# Reshaping an Antibody Interface on a Helical Bacterial Protein

The target is the DUF5339 domain-containing protein from Pasteurellaceae.

Target sequence: MQNNTVVTLPQQCEQLFKATESLIAEAEKQPGTHTQLNKIKSKLNQSKQQILEMELATQIKSCDVGLVRLASKQNNATN

Starting antibody, heavy chain then light chain, each numbered sequentially: VH: QVQLVQSGAEVKKPGSSVKVSCKASGDTDGDNVISWVRQAPGQGLEWMGGILAIFGITNYAPKFQDTVTITADKSTNTVYMEMRSLRSEDTAVYYCASGPFFLFFPTTLDPWGQGTLVTVSS VL: QSALTQPASVSGSPGQSITISCTGTSSDVGGLHYFSWYQQHPGKAPKLMIFDVSKRASGVSNRFSGSKSGNTASLTISGLQVEDEADYYCSSYDALLLILVFGGGTKLTVL

Predicted structure:
């Protein structure tokens, strides 16, 4: 089996993970959340590794949908 | 480990709403997605939606997005599923289940709650 | 119709091996390569048996194994026992909708 996986993520995925880092950074401003957020960071890092195992077209599609849904959540937040 | 305990059985009339609870206990750091899955009598499993409570991120299967609302109360580690405009075909066992996520969306479900029978009849 | 297709039923005798298939379309359902299998006895909640195609959940017998070829996942039960009689559901991630999907289920009968 030949592994030609690109080491870097597509632009859509980089944008998605930057948005999730911003979400985590906002949540870290609340005291007492660090343990939960460290576990979330670990699971998101696992998601990055899972994405790298996919074909490129699937990586782009998954991250595009993730961006749309994350942006929709932010736009619907009234606070 | 995490344990999920659901509210008791409900009998409802068509057109009404039901709200089922799922309380998590044990190792409940809020780092998993809590999903709702239904199973009509003699039928298969059908994923309805889920919530990552720490961020309030919800996702719904298209079939349910207009009638189902999933919410969380972090102070009690409880997730709720409310289904509106009930019809007789909504008679089913409703399960909550916990699991890890991929991009905030659930991938596997372990553990499961015991299930809540919702019967919709006139 | 489900995006994951399973046979409606399979059967085997105690001690035999059986395989249950789960086929995604050529769409993005199988593109994540993260199939899971659940066992459900009558009146009980489903129990996770296999995740990430081939990893056994905690406490699951090594008689249960999973594999994948293309968009088809397989659950193999070796040394079939009467208590293995149950419904079995595969699941996978739909990358187009970012939702979890289940197959229609397979009833395993142990003769």
């Amino acid at each position: 089996m030949q592994n030609n996986t690109v080491v870097t993520l597509p632009q859509q995925c980089e944008q998605l993970f930057k948005a999730t880092e911003s979400l985590i950074a906002e949540a870290e401003k609340q005291p007492g959340t660090h343990t939960q957020l460290n576990k979330i960071k670990s699971k998101l890092n696992q998601s990055k590794q899972q994405i790298l195992e996919m074909e490129l077209a699937t990586q782009i599609k998954s991250c595009d949908v993730g961006l749309v849904r994350l942006a929709s959540k932010q736009n619907n937040a009234t606070n | 480990q995490v344990q999920l305990v659901q509210s008791g059985a409900e009998v409802k009339k068509p057109g009404s709403s039901v709200k089922v609870s799922c309380k998590a206990s044990g190792d409940t750091d809020g780092d998993n997605v809590i999903s709702w899955v239904r199973q009509a009598p003699g039928q298969g499993l059908e994923w309805m939606g889920g919530i990552l409570a720490i961020f309030g991120i919800t996702n719904y299967a298209p079939k349910f997005q207009d009638t189902v609302t999933i919410t969380a109360d972090k102070s009690t580690n409880t997730v709720y599923m409310e289904m509106r405009s009930l019809r007789s075909e909504d008679t089913a066992v409703y399960y909550c289940a916990s699991g890890p996520f991929f991009l905030f969306f659930p991938t596997t479900l372990d553990p499961w709650g015991q299930g809540t029978l919702v019967t919709v009849s006139s | 119709q489900s995006a994951l297709t399973q046979p409606a039923s399979v059967s085997g005798s105690p001690g035999q091996s059986i395989t249950i298939s789960c086929t995604g379309t050529s769409s993005d359902v199988g593109g994540l390569h993260y199939f899971s299998w659940y066992q459900q006895h009558p009146g009980k909640a489903p129990k996770l048996m296999i995740f990430d195609v081939s990893k056994r959940a905690s406490g699951v017998s090594n008689r249960f194994s999973g594999s994948k070829s293309g968009n088809t996942a397989s659950l193999t039960i070796s040394g079939l026992q009467v208590e293995d009689e149950a419904d079995y559901y595969c699941s996978s991630y739909d990358a187009l909708l970012l939702i979890l999907v289940f197959g229609g289920g397979t009833k395993l009968t142990v003769l």

Every structure here is a computed model, and every outcome is a predicted change in binding, not a measured one.

## 1. Heavy-chain Ile54 and Leu103, light-chain Leu32

The first variant combines heavy-chain I54V and L103P with light-chain L32H. Together they are predicted to diminish binding strongly, so the starting design remains the incumbent. In that design, heavy-chain Ile54 (CDR-H2) lies against target Gln36, Leu37 and Ile40. Heavy-chain Leu103 (CDR-H3) packs on Leu16, Phe17, Ile51 and Ser62, while its backbone hydrogen-bonds to Ser47. Light-chain Leu32 (CDR-L1) rests on Met54. The variant's pose is too uncertain for its new contacts to be read. Proline can disturb a loop's backbone, which may contribute, but the three mutations are not separated.

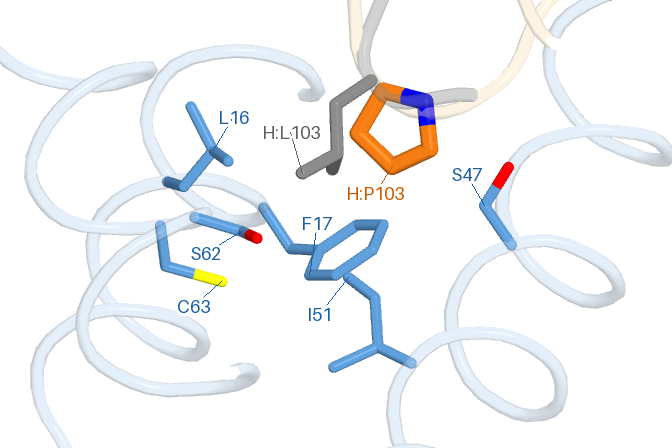
Heavy-chain L103P near target Leu16, Phe17, Ser47 and Ile51, with the old side chain in gray, the new one in orange and the target's residues in blue. In every panel, a dashed line is a polar contact in that particular model; the text goes by what most predictions agree on, which may be fewer bonds.

## 2. Heavy-chain Gly56 and Phe104, light-chain Tyr34

This variant carries heavy-chain G56D and F104L plus light-chain Y34F. The trio is computed to be favorable and becomes the new incumbent. At heavy-chain position 104 (CDR-H3), leucine keeps phenylalanine's contacts with target Thr20, Leu44 and Leu70. Light-chain Phe34 (CDR-L1) still packs on Gln50, as the tyrosine does, and heavy-chain residue 56 (CDR-H2) only grazes Lys73 before and after. Since the listed contacts hardly change, they do not explain the gain, nor do they show which mutation matters.

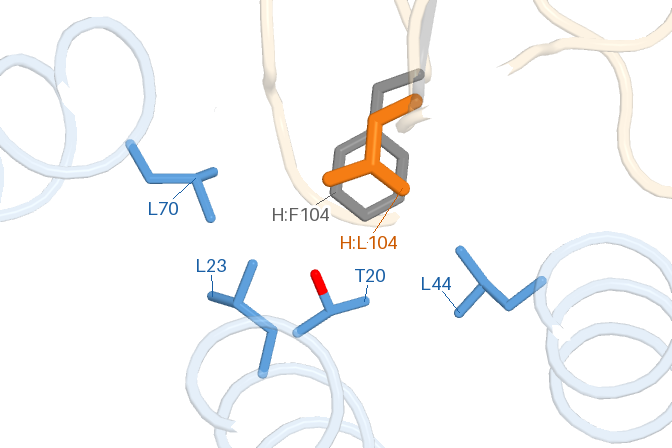
Heavy-chain F104L beside target Thr20, Leu23, Leu44 and Leu70.

## 3. Light-chain Asp28

Here light-chain D28S is tested alone. It is predicted to diminish binding, and the incumbent stays. Asp28 sits in CDR-L1. In the starting model it forms a salt bridge with target Lys61, though in the incumbent it makes only slight contact with Thr58. Serine has no steady contact at all. Light-chain Leu97 gains a backbone hydrogen bond to Arg69, which evidently does not compensate. A plausible reason is the loss of a negative charge near a lysine.

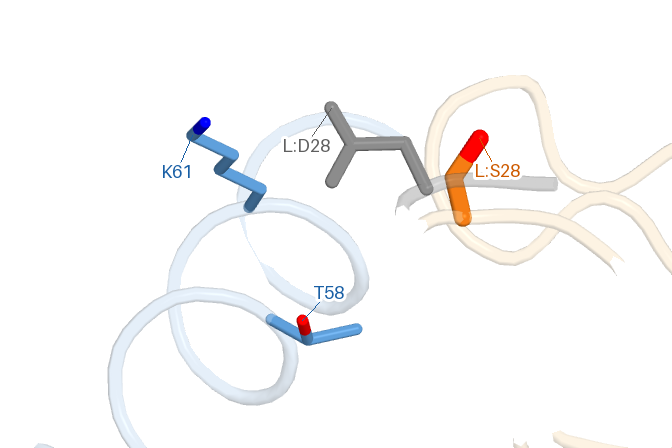
Light-chain D28S near target Thr58 and Lys61.

## 4. Heavy-chain Ile54, Phe102 and Leu103

Three heavy-chain mutations, I54H, F102T and L103N, are made together. Their combined effect is computed to be strongly unfavorable, and the incumbent is kept. Ile54 covers target Gln36, Leu37 and Ile40. Phe102, in CDR-H3, fills a site formed by Ser47, Gln50, Ile51 and Met54, and its neighbor Leu103 packs on Phe17 and Ile51. The variant has no reliably placed pose to compare. All three replacements are more polar than the originals, a likely handicap on so apolar a surface, but their shares cannot be told apart.

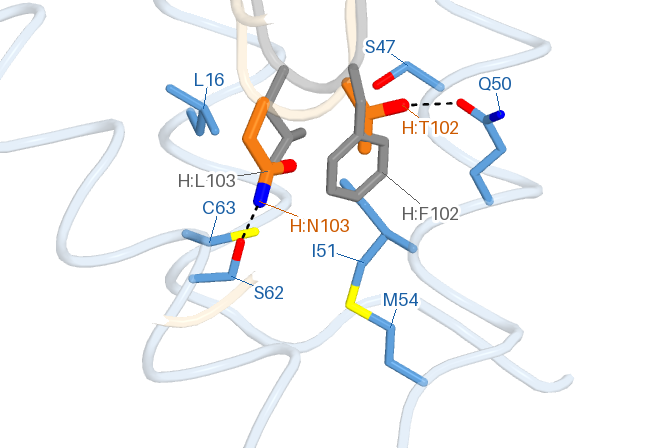
Heavy-chain F102T and L103N near target Ser47, Gln50, Ile51 and Met54.

## 5. Light-chain Ser27

The single mutation is light-chain S27H, in CDR-L1. It is predicted to boost binding and is carried forward in the new incumbent. Neither serine nor histidine has a steady contact with the target, and no other contact is seen to change. The model therefore offers no direct explanation, and the result is better remembered as an observation than as a rule about histidine.

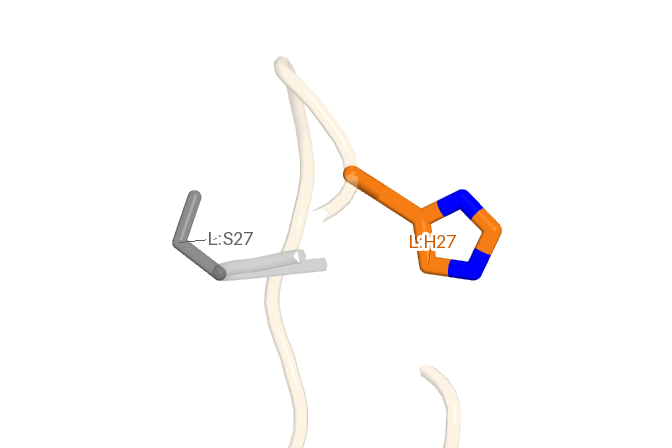
Light-chain S27H, with the old binder laid onto the new pose and no target residue close enough to be drawn.

## 6. Heavy-chain Phe101 and Leu104, light-chain Leu97

Heavy-chain F101Y and L104D are joined by light-chain L97V. The variant is predicted to diminish binding strongly, leaving the incumbent in place. Tyr101 (CDR-H3) keeps its packing on target Lys43 but loses Ile40 and Leu44. Asp104 gives up Thr20, Leu44 and Leu70 for faint touches on Gly66 and Arg69. Heavy-chain Leu103 also loses its backbone bond to Ser47. Light-chain Val97 (CDR-L3) retains the backbone hydrogen bond to Arg69. A charged side chain replacing an apolar one at position 104 is probably costly, although F101Y may share the blame.

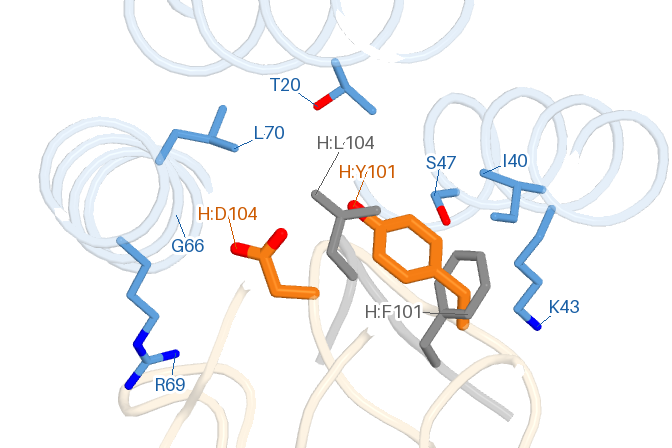
Heavy-chain F101Y and L104D near target Thr20, Ile40, Lys43, Arg69 and Leu70.

## 7. Heavy-chain Phe55

Heavy-chain F55L is made alone, in CDR-H2. Binding is predicted to be about unchanged, and the incumbent is retained. Phenylalanine packs on target Leu23, Ile24, Leu37 and Ile40; the smaller leucine holds only the first two. Heavy-chain Ile57 gains contact with Leu23, while Leu104 loses Leu44. Leucine is still apolar, which may be why the reduced contact costs so little.

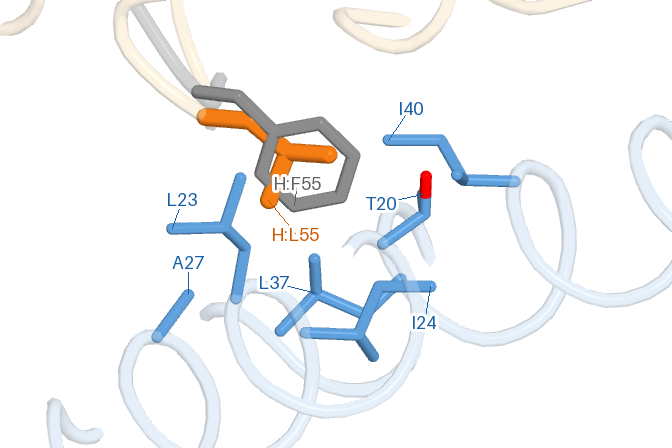
Heavy-chain F55L near target Leu23, Ile24, Leu37 and Ile40.

## 8. Heavy-chain Leu104 and light-chain Leu96

This pair consists of heavy-chain L104M and light-chain L96V. It is computed to be unfavorable, so the incumbent stands. Met104 exchanges firm packing on target Thr20, Leu44 and Leu70 for light touches on Leu16 and Thr20. In CDR-L3, Val96 has a weaker hold on Lys61 than leucine does. Light-chain Val29 gains packing on Thr58 and Tyr93 a hydrogen bond to Ser62, but heavy-chain Leu103 loses Ser62. The loss of apolar contact at position 104 is a reasonable suspect; the pair is not tested separately.

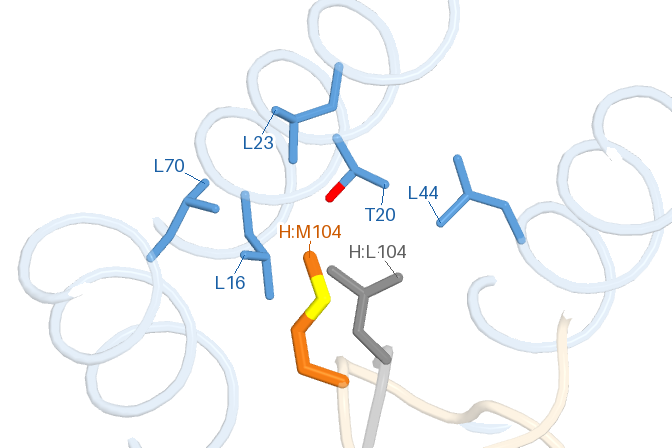
Heavy-chain L104M near target Leu16, Thr20, Leu44 and Leu70.

## 9. Heavy-chain Phe55 again

Now the same CDR-H2 position receives histidine, F55H, with nothing else altered. The mutation is predicted to diminish binding strongly; the incumbent keeps its phenylalanine. His55 packs on target Leu23 and its side chain hydrogen-bonds to that residue's backbone, while its own backbone bonds to Lys73. Contacts with Ile24, Leu37 and Ile40 disappear. Nearby, heavy-chain Ile54 loses Leu37, and Leu103 loses both Phe17 and its backbone bond to Ser47. Set beside the near-neutral leucine, this suggests that apolar character matters more here than an aromatic ring.

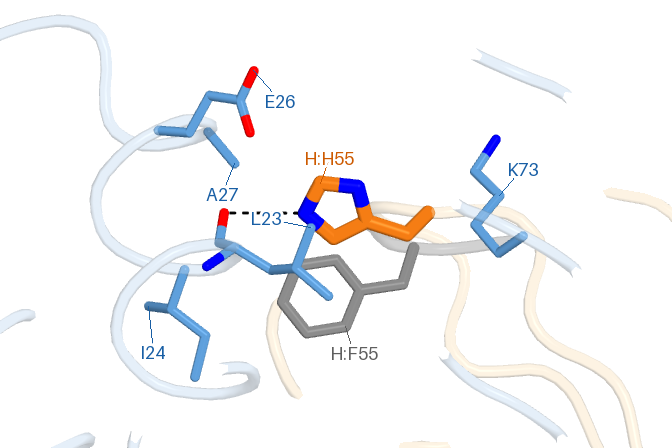
Heavy-chain F55H near target Leu23, Ile24, Ala27 and Lys73, with the old binder laid onto the new pose.

## 10. Heavy-chain Asp27 and Phe102, light-chain Ala95

The mutations are heavy-chain D27W and F102N with light-chain A95Y. As a set they are computed to be strongly unfavorable, and none is adopted. Asn102 hydrogen-bonds to target Gln50 but no longer packs on Ser47, Ile51 or Met54. Trp27 (CDR-H1) loses aspartate's slight touch on Lys39, whereas light-chain Tyr95 (CDR-L3) gains packing on Thr58. Heavy-chain Leu103 shifts toward Thr20 and Leu44, losing Ser62 and its backbone bond to Ser47. One polar bond probably cannot repay the lost packing of Phe102, but the variant does not isolate that mutation.

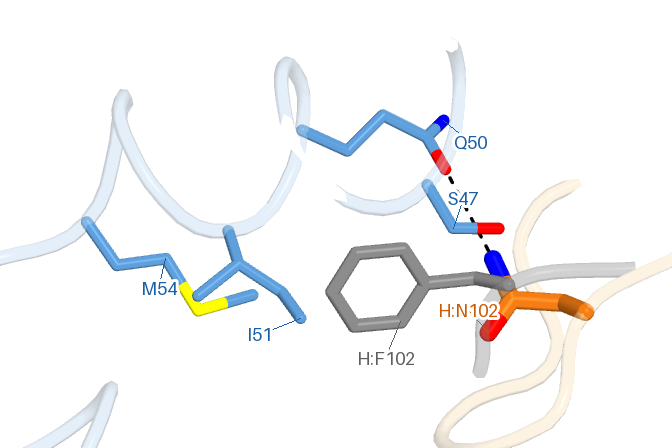
Heavy-chain F102N near target Ser47, Gln50, Ile51 and Met54.

## 11. Heavy-chain Ile57, Asn59 and Phe101

Heavy-chain I57T, N59K and F101Y form the next variant. It is predicted to diminish binding strongly, and the incumbent is unchanged. In the incumbent, Ile57 (CDR-H2) packs on target Leu70 and Lys73, Asn59 both packs on and hydrogen-bonds to Arg69, and Phe101 packs on Ile40, Lys43 and Leu44. The new pose is too poorly defined to show what replaces these contacts. Lys59 would bring a positive charge close to Arg69, so repulsion is one possible factor among three mutations.

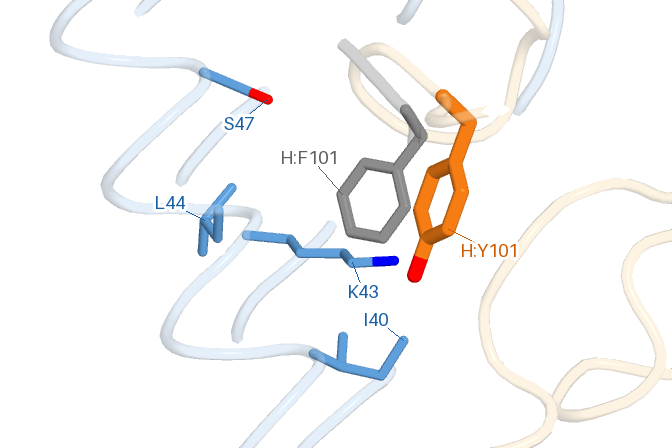
Heavy-chain F101Y near target Ile40, Lys43, Leu44 and Ser47.

## 12. Heavy-chain Asp56, Asn59 and Pro100

This heavy-chain trio is D56T, N59E and P100N. Its predicted effect is close to neutral, and the incumbent is not replaced. Glu59 packs on target Arg69 and forms a salt bridge with it, in keeping with their opposite charges. Asn100 (CDR-H3) packs on Lys43, which proline only brushes, but Thr56 loses the slight touch on Lys73. Elsewhere, heavy-chain Phe55 gains Ala27 and light-chain Leu98 a backbone hydrogen bond to Arg69, while heavy-chain Leu103 loses Ser62. The gains and losses may offset one another.

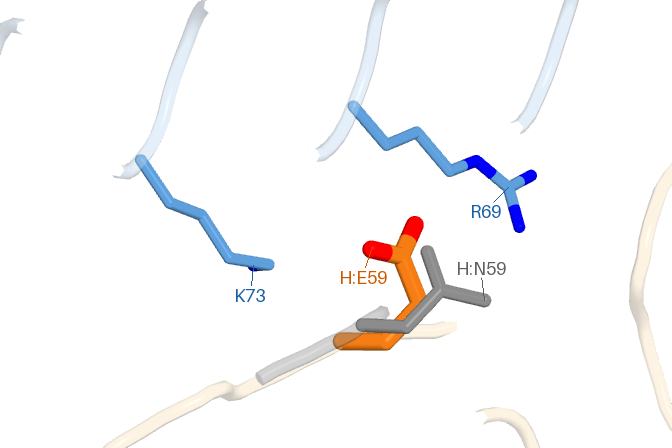
Heavy-chain N59E near target Arg69 and Lys73.

## 13. Heavy-chain Ile54, Phe101 and Phe102

Heavy-chain I54H, F101Y and F102H are combined. The result is computed to be strongly unfavorable, and the incumbent remains. His54 still packs on target Leu37 and Ile40 but trades Gln36 for Thr33. Tyr101 keeps only Lys43, losing Ile40 and Leu44. His102 retains all of phenylalanine's packing and adds a hydrogen bond to Gln50. Added polarity within apolar surroundings may be the problem, yet so many surviving contacts leave the size of the loss only partly explained.

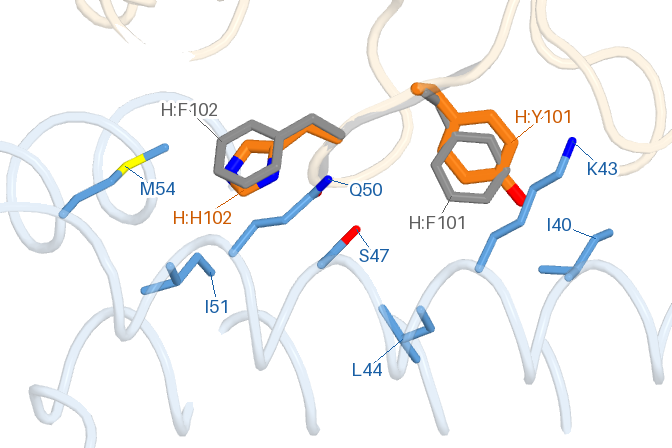
Heavy-chain F101Y and F102H near target Ile40, Lys43, Leu44, Gln50, Ile51 and Met54.

## 14. Heavy-chain Pro100 and light-chain Ala95

Heavy-chain P100S is paired with light-chain A95I. The two together are predicted to boost binding, and both enter the new incumbent. Ser100 hydrogen-bonds to target Lys43. Ile95 packs on Met54 and makes a backbone hydrogen bond to Ser62, where alanine has only slight contacts with Thr58 and Ser62. Heavy-chain Asp29 gains Thr35 and Phe55 gains Ala27, though heavy-chain Leu103 and light-chain Leu98 both lose Ser62. The larger apolar side chain at position 95 may help, but the pair leaves credit undivided.

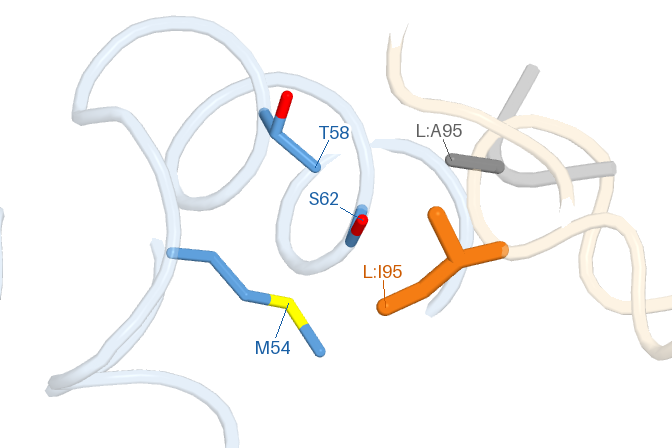
Light-chain A95I near target Met54, Thr58 and Ser62.

## 15. Heavy-chain Asp29, light-chain Leu32 and Tyr93

The variant joins heavy-chain D29F to light-chain L32Y and Y93F. It is computed to be favorable, and all three mutations are carried forward. Phe29 (CDR-H1) merely grazes target Gln36, having given up aspartate's packing on Thr35. The two light-chain positions have no steady contact before or after. Other residues do shift: heavy-chain Asp31 gains Gln36, and light-chain Val29 gains Ala57 and Thr58, while heavy-chain Leu104 loses Thr20 and light-chain Leu96 loses Thr58. The contacts do not reveal which mutation is responsible.

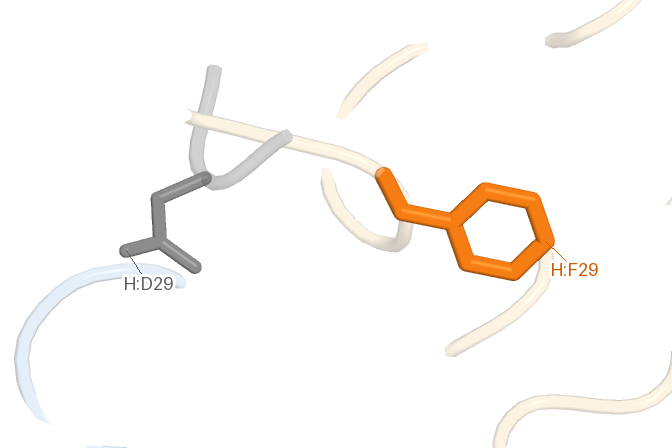
Heavy-chain D29F, with the old binder laid onto the new pose and no target residue close enough to be drawn.

## 16. Heavy-chain Ala53, light-chain Ala57 and Leu96

Heavy-chain A53P, light-chain A57P and light-chain L96G are introduced together. Binding is predicted to stay about the same, so the incumbent is kept. Neither proline position, in CDR-H2 and CDR-L2 respectively, has steady target contact. Gly96 reduces leucine's packing on target Lys61 to a faint touch, and light-chain Gly30 loses its backbone hydrogen bond to Thr58. In return, heavy-chain Leu103 and light-chain Leu98 regain Ser62, which may balance the losses.

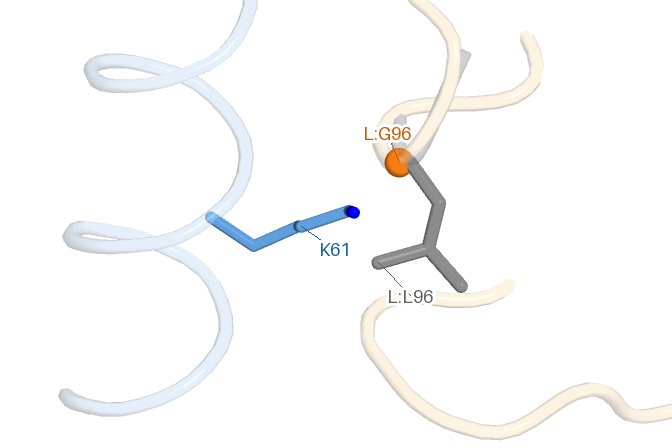
Light-chain L96G near target Lys61.

## The final design

The overall best is the variant from section 15, predicted to bind far better than the starting design. It carries heavy-chain D29F, G56D, P100S and F104L, and light-chain S27H, L32Y, Y34F, Y93F and A95I.

Final antibody, heavy chain then light chain: VH: QVQLVQSGAEVKKPGSSVKVSCKASGDTFGDNVISWVRQAPGQGLEWMGGILAIFDITNYAPKFQDTVTITADKSTNTVYMEMRSLRSEDTAVYYCASGSFFLLFPTTLDPWGQGTLVTVSS VL: QSALTQPASVSGSPGQSITISCTGTSHDVGGYHFFSWYQQHPGKAPKLMIFDVSKRASGVSNRFSGSKSGNTASLTISGLQVEDEADYYCSSFDILLLILVFGGGTKLTVL

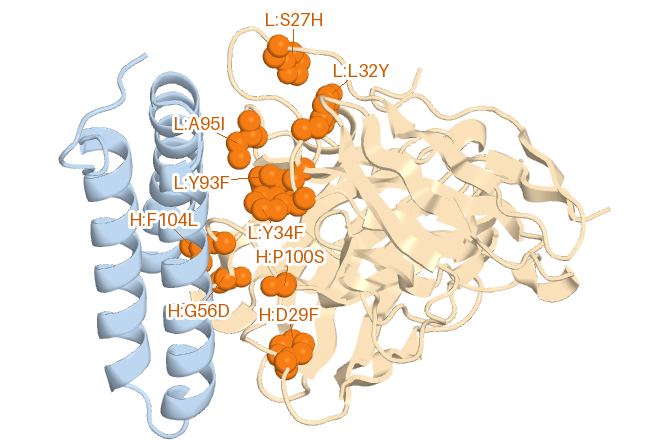
The whole final complex, with the target in pale blue, the binder in pale orange and the side chains that differ from the start as orange spheres.

## What this target wants from a binder

The predictions favor an apolar heavy-chain core set against the target's helices. The clearest evidence is at position 55: leucine is nearly neutral and histidine strongly unfavorable, each tested alone. Phe101, Phe102, Leu103 and Ile54 also appear best left apolar, since every replacement tried there belongs to a strongly unfavorable variant, though always in company. At position 104, leucine appears in a favorable trio, while methionine and aspartate appear in losing combinations.

Around this core, the target's lysines and arginine call for attention to charge. Light-chain Asp28 is worth keeping, as its lone change to serine is unfavorable. Heavy-chain position 59, facing Arg69, seems to accept asparagine or glutamate; lysine is a doubtful choice. An acid is not needed everywhere, because D29F belongs to a favorable trio.

At the light-chain edge, isoleucine at position 95 is a promising apolar contact, with its credit shared. The gain from S27H, which touches nothing, is a reminder that contacts alone do not account for every prediction.